Minibinder mutations at the surface of a bacterial DUF2004 domain-containing protein

The starting design was a 92-residue minibinder that laid its second helix across the strands of the target, a bacterial DUF2004 domain-containing protein. All structures and binding effects described here were computed, not observed.

Target sequence: MAKYGVILKLSYKGKAIEEADVPIIVDALDLEEVLRTLEEDREIQIELEDFASQNYGELEFDAWKPIKIFQFILTEDGDIDEDNEPNVVWEV

Starting design: EEEEEEEERRRRRGRGFAFFYGNRTFAFFLFISLKRKFRRFLRFIRNNDDEEDEEEIEELIKQLKRAANLIGEVLGDDEEFRRFVRLFYRVV

Co-folded model of the target and the binder:
Amino acid sequence: MAKYGVILKLSYKGKAIEEADVPIIVDALDLEEVLRTLEEDREIQIELEDFASQNYGELEFDAWKPIKIFQFILTEDGDIDEDNEPNVVWEV
Amino acid sequence: EEEEEEEERRRRRGRGFAFFYGNRTFAFFLFISLKRKFRRFLRFIRNNDDEEDEEEIEELIKQLKRAANLIGEVLGDDEEFRRFVRLFYRVV
């Protein structure tokens, strides 16, 4: 099981909202599973809404999409290794 | 000579925390990870009544404090992060 950092771009009525990106962490076996999770998992939407309400206030948005995905390097304990640069594995 | 050392300090200062998208994006990833670790910590102490785990609990607290301090160098002005830190220090 690996950890992926996903940057989601928020949009409203088909327009991307500048400076309103949302970072989330997805645990998955590979990139294919990450992309599937982003399409199907209700908990992703909850995480996104929580981040946006906490960091962007009363921002109106009606859609989101991934724009960049990183694969983190993990410590032996399974935590993100903050001393090692993550790899970009997907980008629009 | 002195100029060269200062450049090395600047590079080291940002190396272990700043990756792609600058310090703030990765600080948010680390903050998400810290919140998950703190939830695991709370479950651990809720289920642990024995004295023999005091050293383990103290070590976990040290790790959480270190992570919070590192993240705070970048997210010290973030409202959600400041609320997390207040809750964290109330508990520990």

On that helix, binder Phe29 sat among target Gly5, Ile7, Pro23, Phe70 and Phe72, flanked by binder Phe26 and Phe28. Binder Arg36 formed a salt bridge with target Glu47, while binder Lys37, Arg40 and Arg66 paired with Asp79 or Glu82 in an acidic target loop. The binder loop preceding the helix touched target Phe70 and Glu85.

The variant p.Ala18Pro/p.Phe20Leu/p.Gln63Lys ranked lower than the starting design. Of these binder residues, two in the loop and one in the third helix, only Phe20 had held a steady contact, with target Glu85. The variant had no reliable pose, and no single mutation could be blamed.

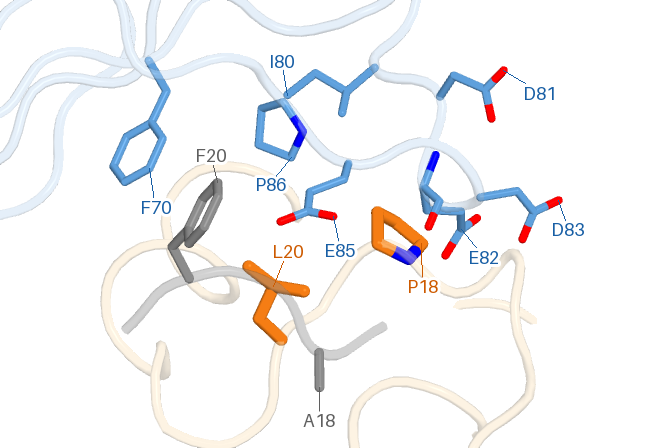
Mutations p.Phe20Leu/p.Ala18Pro overlaid on the earlier pose near target Phe70, Glu82 and Glu85, with old side chains gray, new ones orange and target residues blue. Only one of the repeated predictions is pictured each time, with dashes for its possible hydrogen bonds; the text goes by what most predictions agree on, which may be fewer bonds.

The single mutation p.Phe29Leu was expected to reduce affinity. Leucine kept the hydrophobic character but offered less surface to the target patch around Pro23 and Phe72. That may have mattered in this background, where the pose became uncertain.

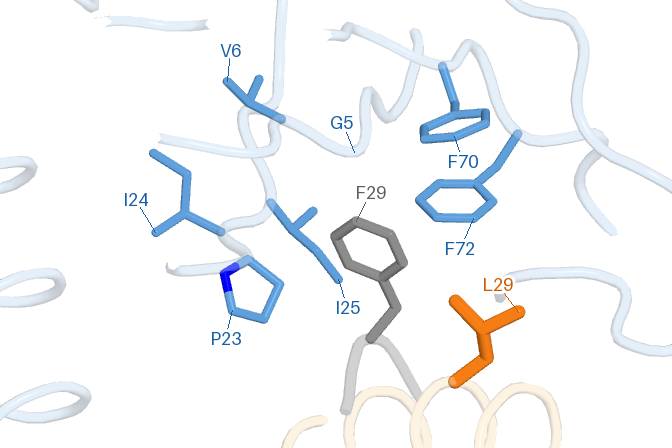
Mutation p.Phe29Leu on the earlier pose, with target Pro23, Phe70 and Phe72.

With p.Phe20Arg, the design ranked lower. Arginine might in principle have paired with target Glu85, which the binder's phenyl ring had touched, but no dependable placement emerged.

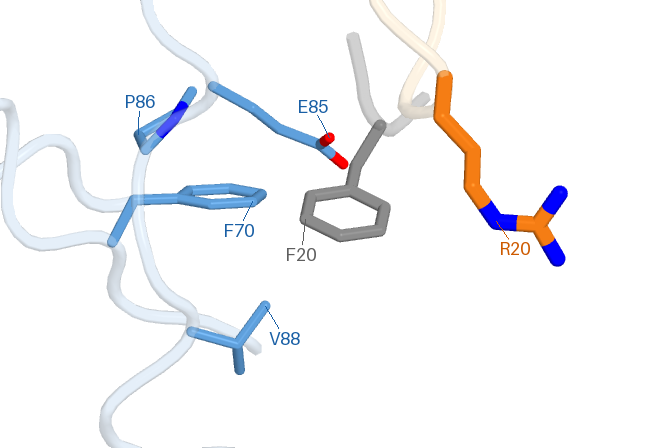
Mutation p.Phe20Arg on the earlier pose, with target Phe70, Glu85 and Pro86.

The mutation p.Thr25Glu also ranked lower. Binder Thr25, early in the second helix, had only grazed target Ile7. The longer, charged replacement gave no trustworthy pose, which so faint a contact did not explain.

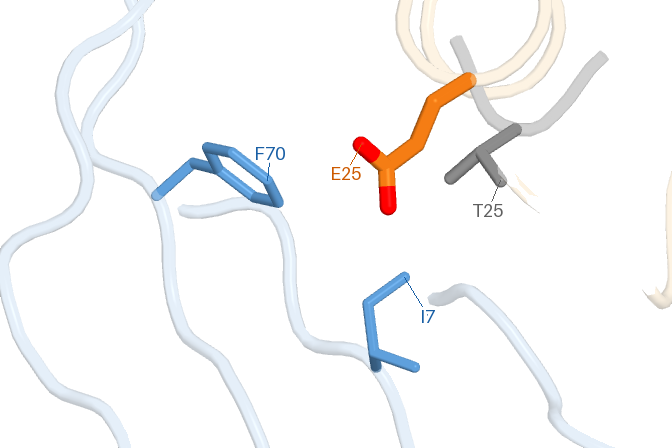
Mutation p.Thr25Glu beside target Ile7 and Phe70.

The pair p.Phe26Lys/p.Arg40Leu was expected to reduce affinity. It removed both a ring lying against target Phe70 and Pro86 and a salt bridge to target Asp79. Either loss from the second helix could have left the pose unresolved.

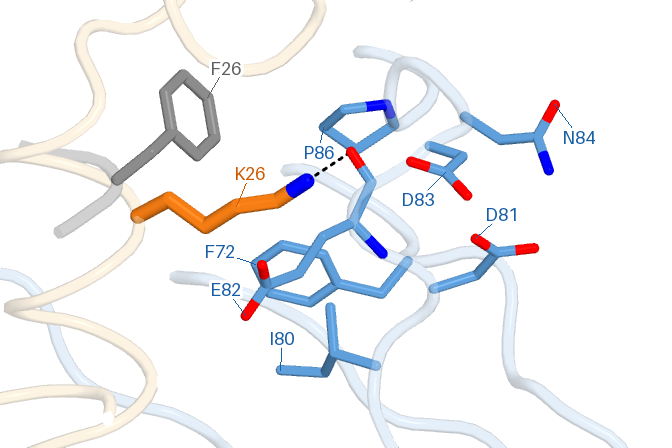
Mutation p.Phe26Lys among target Phe72, Glu82 and Pro86.

The variant p.Phe28Glu/p.Ser33Asp/p.Gln63Lys ranked higher and became the best design so far. Binder Phe28 had rested on target Pro23, Phe51 and Asn55, whereas the glutamate merely brushed Pro23 and Phe51. Binder Ser33 had hardly reached target Ile25 and Ile80; the aspartate packed against both and formed a salt bridge with target Lys3. Binder Lys63 paired with target Asp77, where glutamine had made no steady contact. The new charge pairs plausibly outweighed the lost packing, although the mutations were not separated.

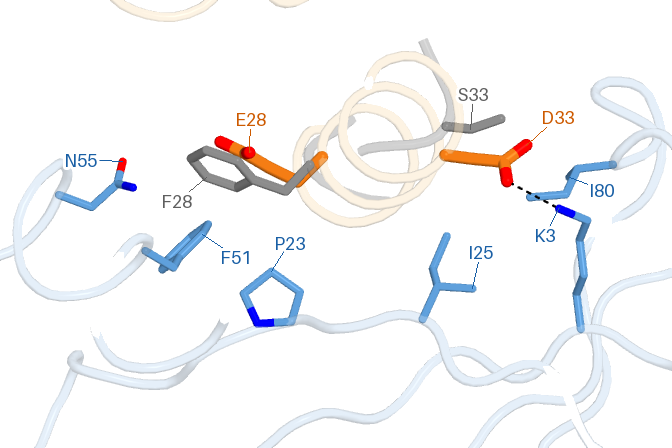
Mutations p.Phe28Glu/p.Ser33Asp with target Lys3, Pro23, Ile25, Phe51 and Ile80.

Made on that design, p.Gly16Tyr/p.Arg40Gln/p.Lys63Asn ranked lower. It put a bulky ring where a flexible binder loop skimmed target Glu82 and Asp83, removed a positive charge near target Lys3, and gave up the bridge to target Asp77. Any relief of repulsion was apparently insufficient, as the variant could not be placed reliably.

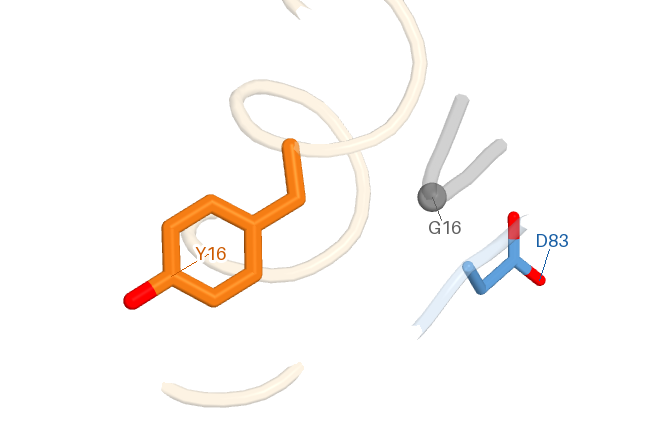
Mutation p.Gly16Tyr on the earlier pose, beside target Asp83.

The mutation p.Tyr21Leu left the ranking about the same and was not kept. Neither side chain held a steady target contact from this loop position, though binder Phe17 gained packing on target Glu82 and binder Phe26 on target Phe70.

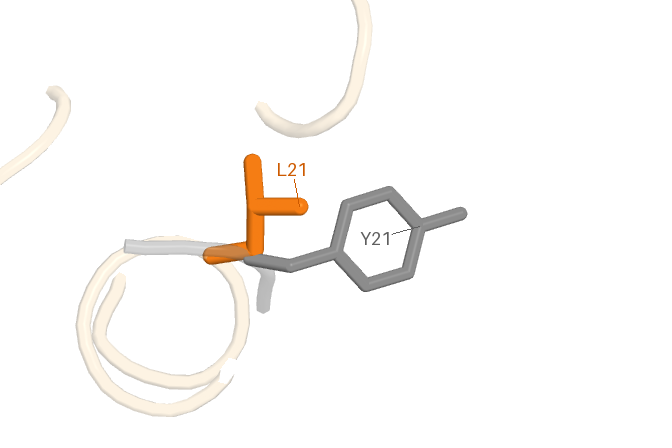
Mutation p.Tyr21Leu, with no target residue close enough to draw.

The combination p.Glu6Val/p.Phe20Thr/p.Glu80Tyr was expected to reduce affinity greatly. Binder Glu6, in the first helix, and Phe20 had no steady contacts at this stage, while binder Glu80, in the fourth helix, lay against target Gln54. A bulky ring there might have fitted poorly, but the pose was too uncertain to tell.

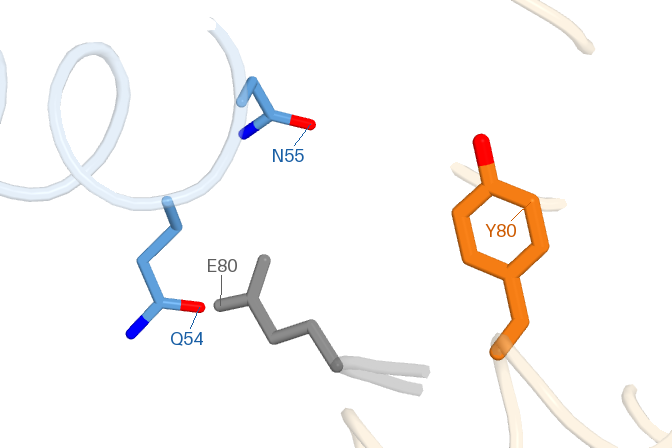
Mutation p.Glu80Tyr on the earlier pose, with target Gln54 and Asn55.

On its own, p.Ala18Pro ranked higher and was carried forward. Neither alanine nor proline steadily touched the target, so contacts did not explain the gain. Proline restricts the backbone and may have steadied this version of the binder loop.

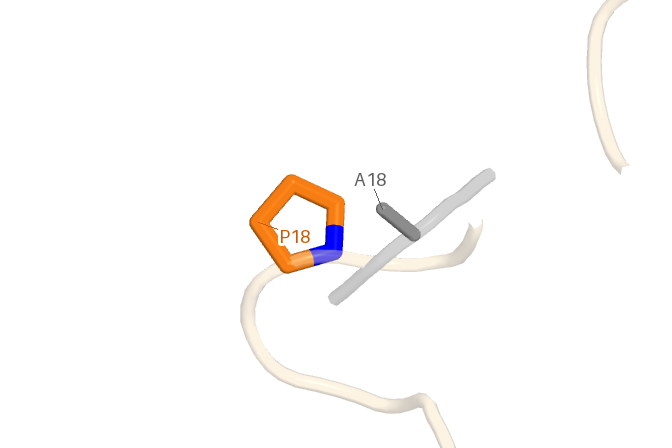
Mutation p.Ala18Pro, with no target residue within drawing range.

The variant p.Phe19Pro/p.Leu30Phe/p.Glu80Gln ranked far lower. Binder Phe19 had grazed target Glu85, binder Leu30 had packed against target Ile80, and binder Glu80 against target Gln54. Consecutive loop prolines or crowding by the larger ring at position 30 could have contributed, but no reliable pose was available to distinguish them.

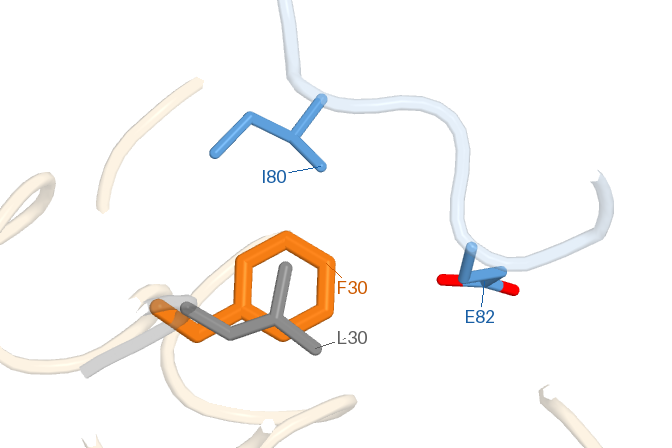
Mutation p.Leu30Phe beside target Ile80 and Glu82.

For p.Phe29His, a large reduction in affinity was expected. Binder Phe29 had been nestled among target Val6, Ile7, Pro23, Ile24, Phe70 and Phe72, and histidine yielded no credible pose. Burying its polar nitrogens in such a hydrophobic patch was probably costly.

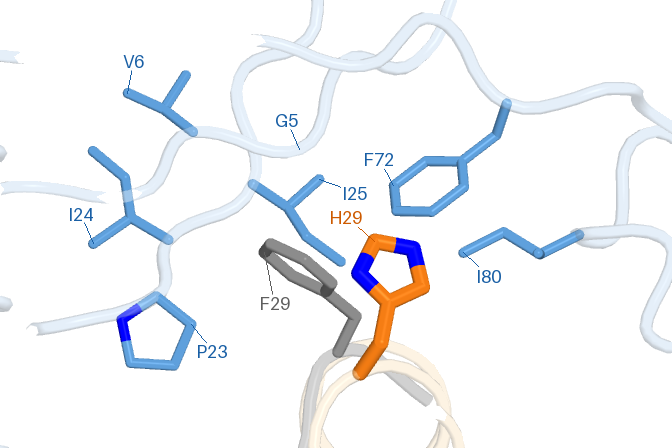
Mutation p.Phe29His on the earlier pose, with target Val6, Pro23, Ile24 and Phe72.

The pair p.Arg36Gln/p.Leu70Met ranked lower. Binder Arg36 had lain along target Ile25 and, in this design, paired with target Asp27; the shorter, neutral glutamine did neither. The bridge from binder Asp33 to target Lys3 also disappeared. In the binder's third helix, methionine packed against target Glu82 as leucine had, making the arginine's removal the likelier cause.

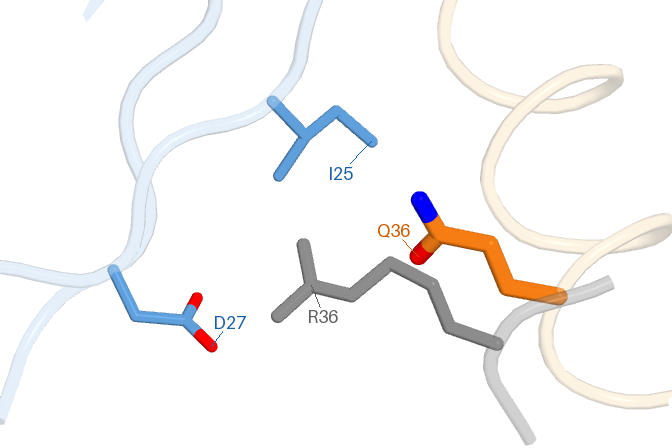
Mutation p.Arg36Gln with target Ile25 and Asp27.

Together, p.Thr25Glu/p.Phe29Leu were expected to enhance affinity, and both were retained. Binder Glu25 packed against target Ile7, which threonine had only grazed, and binder Leu29 kept the phenylalanine's partners except target Val6. Binder Phe19 took over contacts with target Phe72 and Ile80 from Phe26 and made a backbone hydrogen bond to target Glu82. Each mutation had ranked lower alone in the starting design, so the gain presumably depended on their pairing, the intervening mutations, or both.

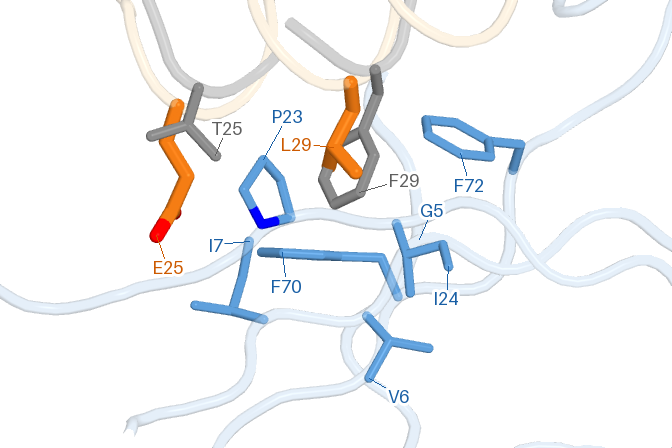
Mutations p.Phe29Leu/p.Thr25Glu with target Ile7, Pro23, Ile24, Phe70 and Phe72.

With p.Phe19Thr/p.Lys63Tyr, the design ranked far lower. Binder Phe19 had been spread across target Phe72, Ile80 and the acidic loop, and binder Lys63 had bridged target Asp77 and Asp79. Small threonine and uncharged tyrosine were unlikely to replace those interactions, and the pose became unreliable.

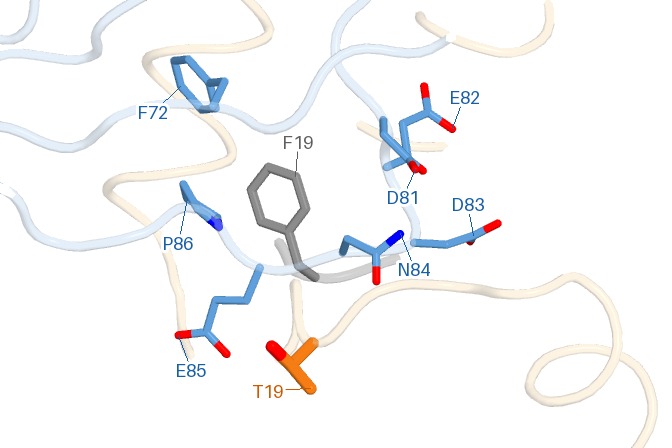
Mutation p.Phe19Thr on the earlier pose, with target Phe72, Glu82, Glu85 and Pro86.

The variant p.Phe20Leu/p.Asn47Asp ranked higher, becoming the best design so far. Binder Leu20 touched target Glu82 more lightly than phenylalanine had, and position 47, in the second helix, made no steady contact either way. The binder loop seemed to resettle: Phe19 let go, while Tyr21 packed against target Asp83 and Asn84 and hydrogen-bonded to the Asp83 backbone. That exchange may have helped, but neither mutation could be credited alone.

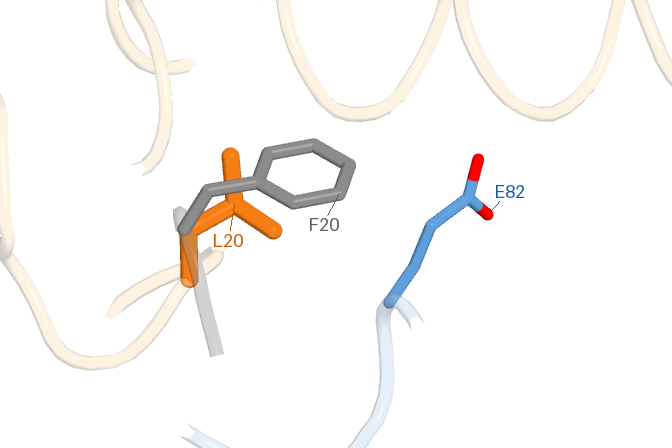
Mutation p.Phe20Leu beside target Glu82.

The combination p.Phe19Pro/p.Gly22Arg/p.Leu30Ile was expected to reduce affinity. Neither loop position had a steady contact before or after, and binder Ile30 kept leucine's packing on target Ile80 and Glu82. Binder Tyr21, however, lost its hold on target Asp83 and Asn84, perhaps because adding proline and removing glycine restricted the surrounding backbone.

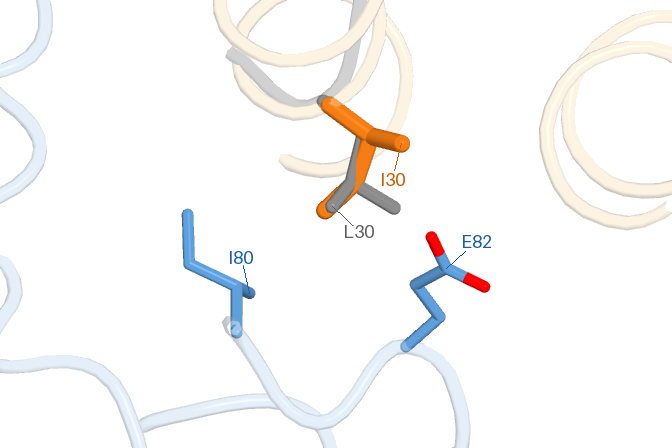
Mutation p.Leu30Ile with target Ile80 and Glu82.

The mutation p.Ala67Leu ranked higher and was kept. From the binder's third helix, both side chains only skimmed target Glu82, but binder Phe26 gained contact with target Glu85. The larger side chain may have acted indirectly, through packing within the binder.

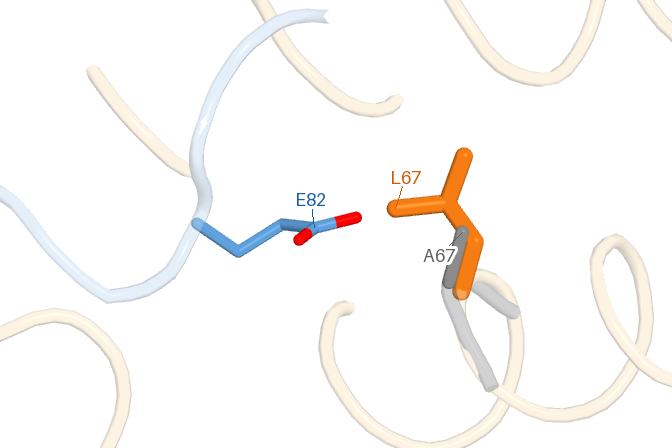
Mutation p.Ala67Leu beside target Glu82.

This was the best design overall, ranking far higher than the start, with a confidently predicted interface. It carried p.Ala18Pro/p.Phe20Leu/p.Thr25Glu/p.Phe28Glu/p.Phe29Leu/p.Ser33Asp/p.Asn47Asp/p.Gln63Lys/p.Ala67Leu.

Final design: EEEEEEEERRRRRGRGFPFLYGNREFAELLFIDLKRKFRRFLRFIRDNDDEEDEEEIEELIKKLKRLANLIGEVLGDDEEFRRFVRLFYRVV

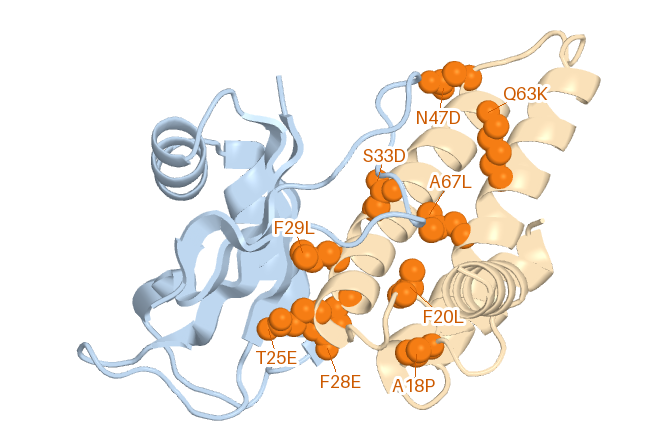
The final complex, with the target pale blue, the binder pale orange and side chains differing from the start as orange spheres.

For this target, the predictions favored a helix with a hydrophobic center: binder Leu29 among target Ile7, Pro23, Ile24, Phe70 and Phe72, supported by binder Phe26 on target Phe72 and Pro86, Leu30 on target Ile80, and Ile32 on target Ile25 and Phe51. Around it they favored complementary charges, with binder Glu25 pairing with target Lys68, Arg36 with target Glu47, and Lys37 with target Asp79. Binder Tyr21 and Asn23 supplied hydrogen bonds to the acidic target loop, and binder Glu80 one to target Asn55. Binder Asp33 and Lys63 belonged to the favored set, although their salt bridges were absent from the final model.

The predictions argued against a polar residue at binder position 29 and, less directly, against removing the positive charge at 36 or 63 or placing proline at 19. They also favored judging mutations in context, since several that ranked lower in the starting design ended up in the best one.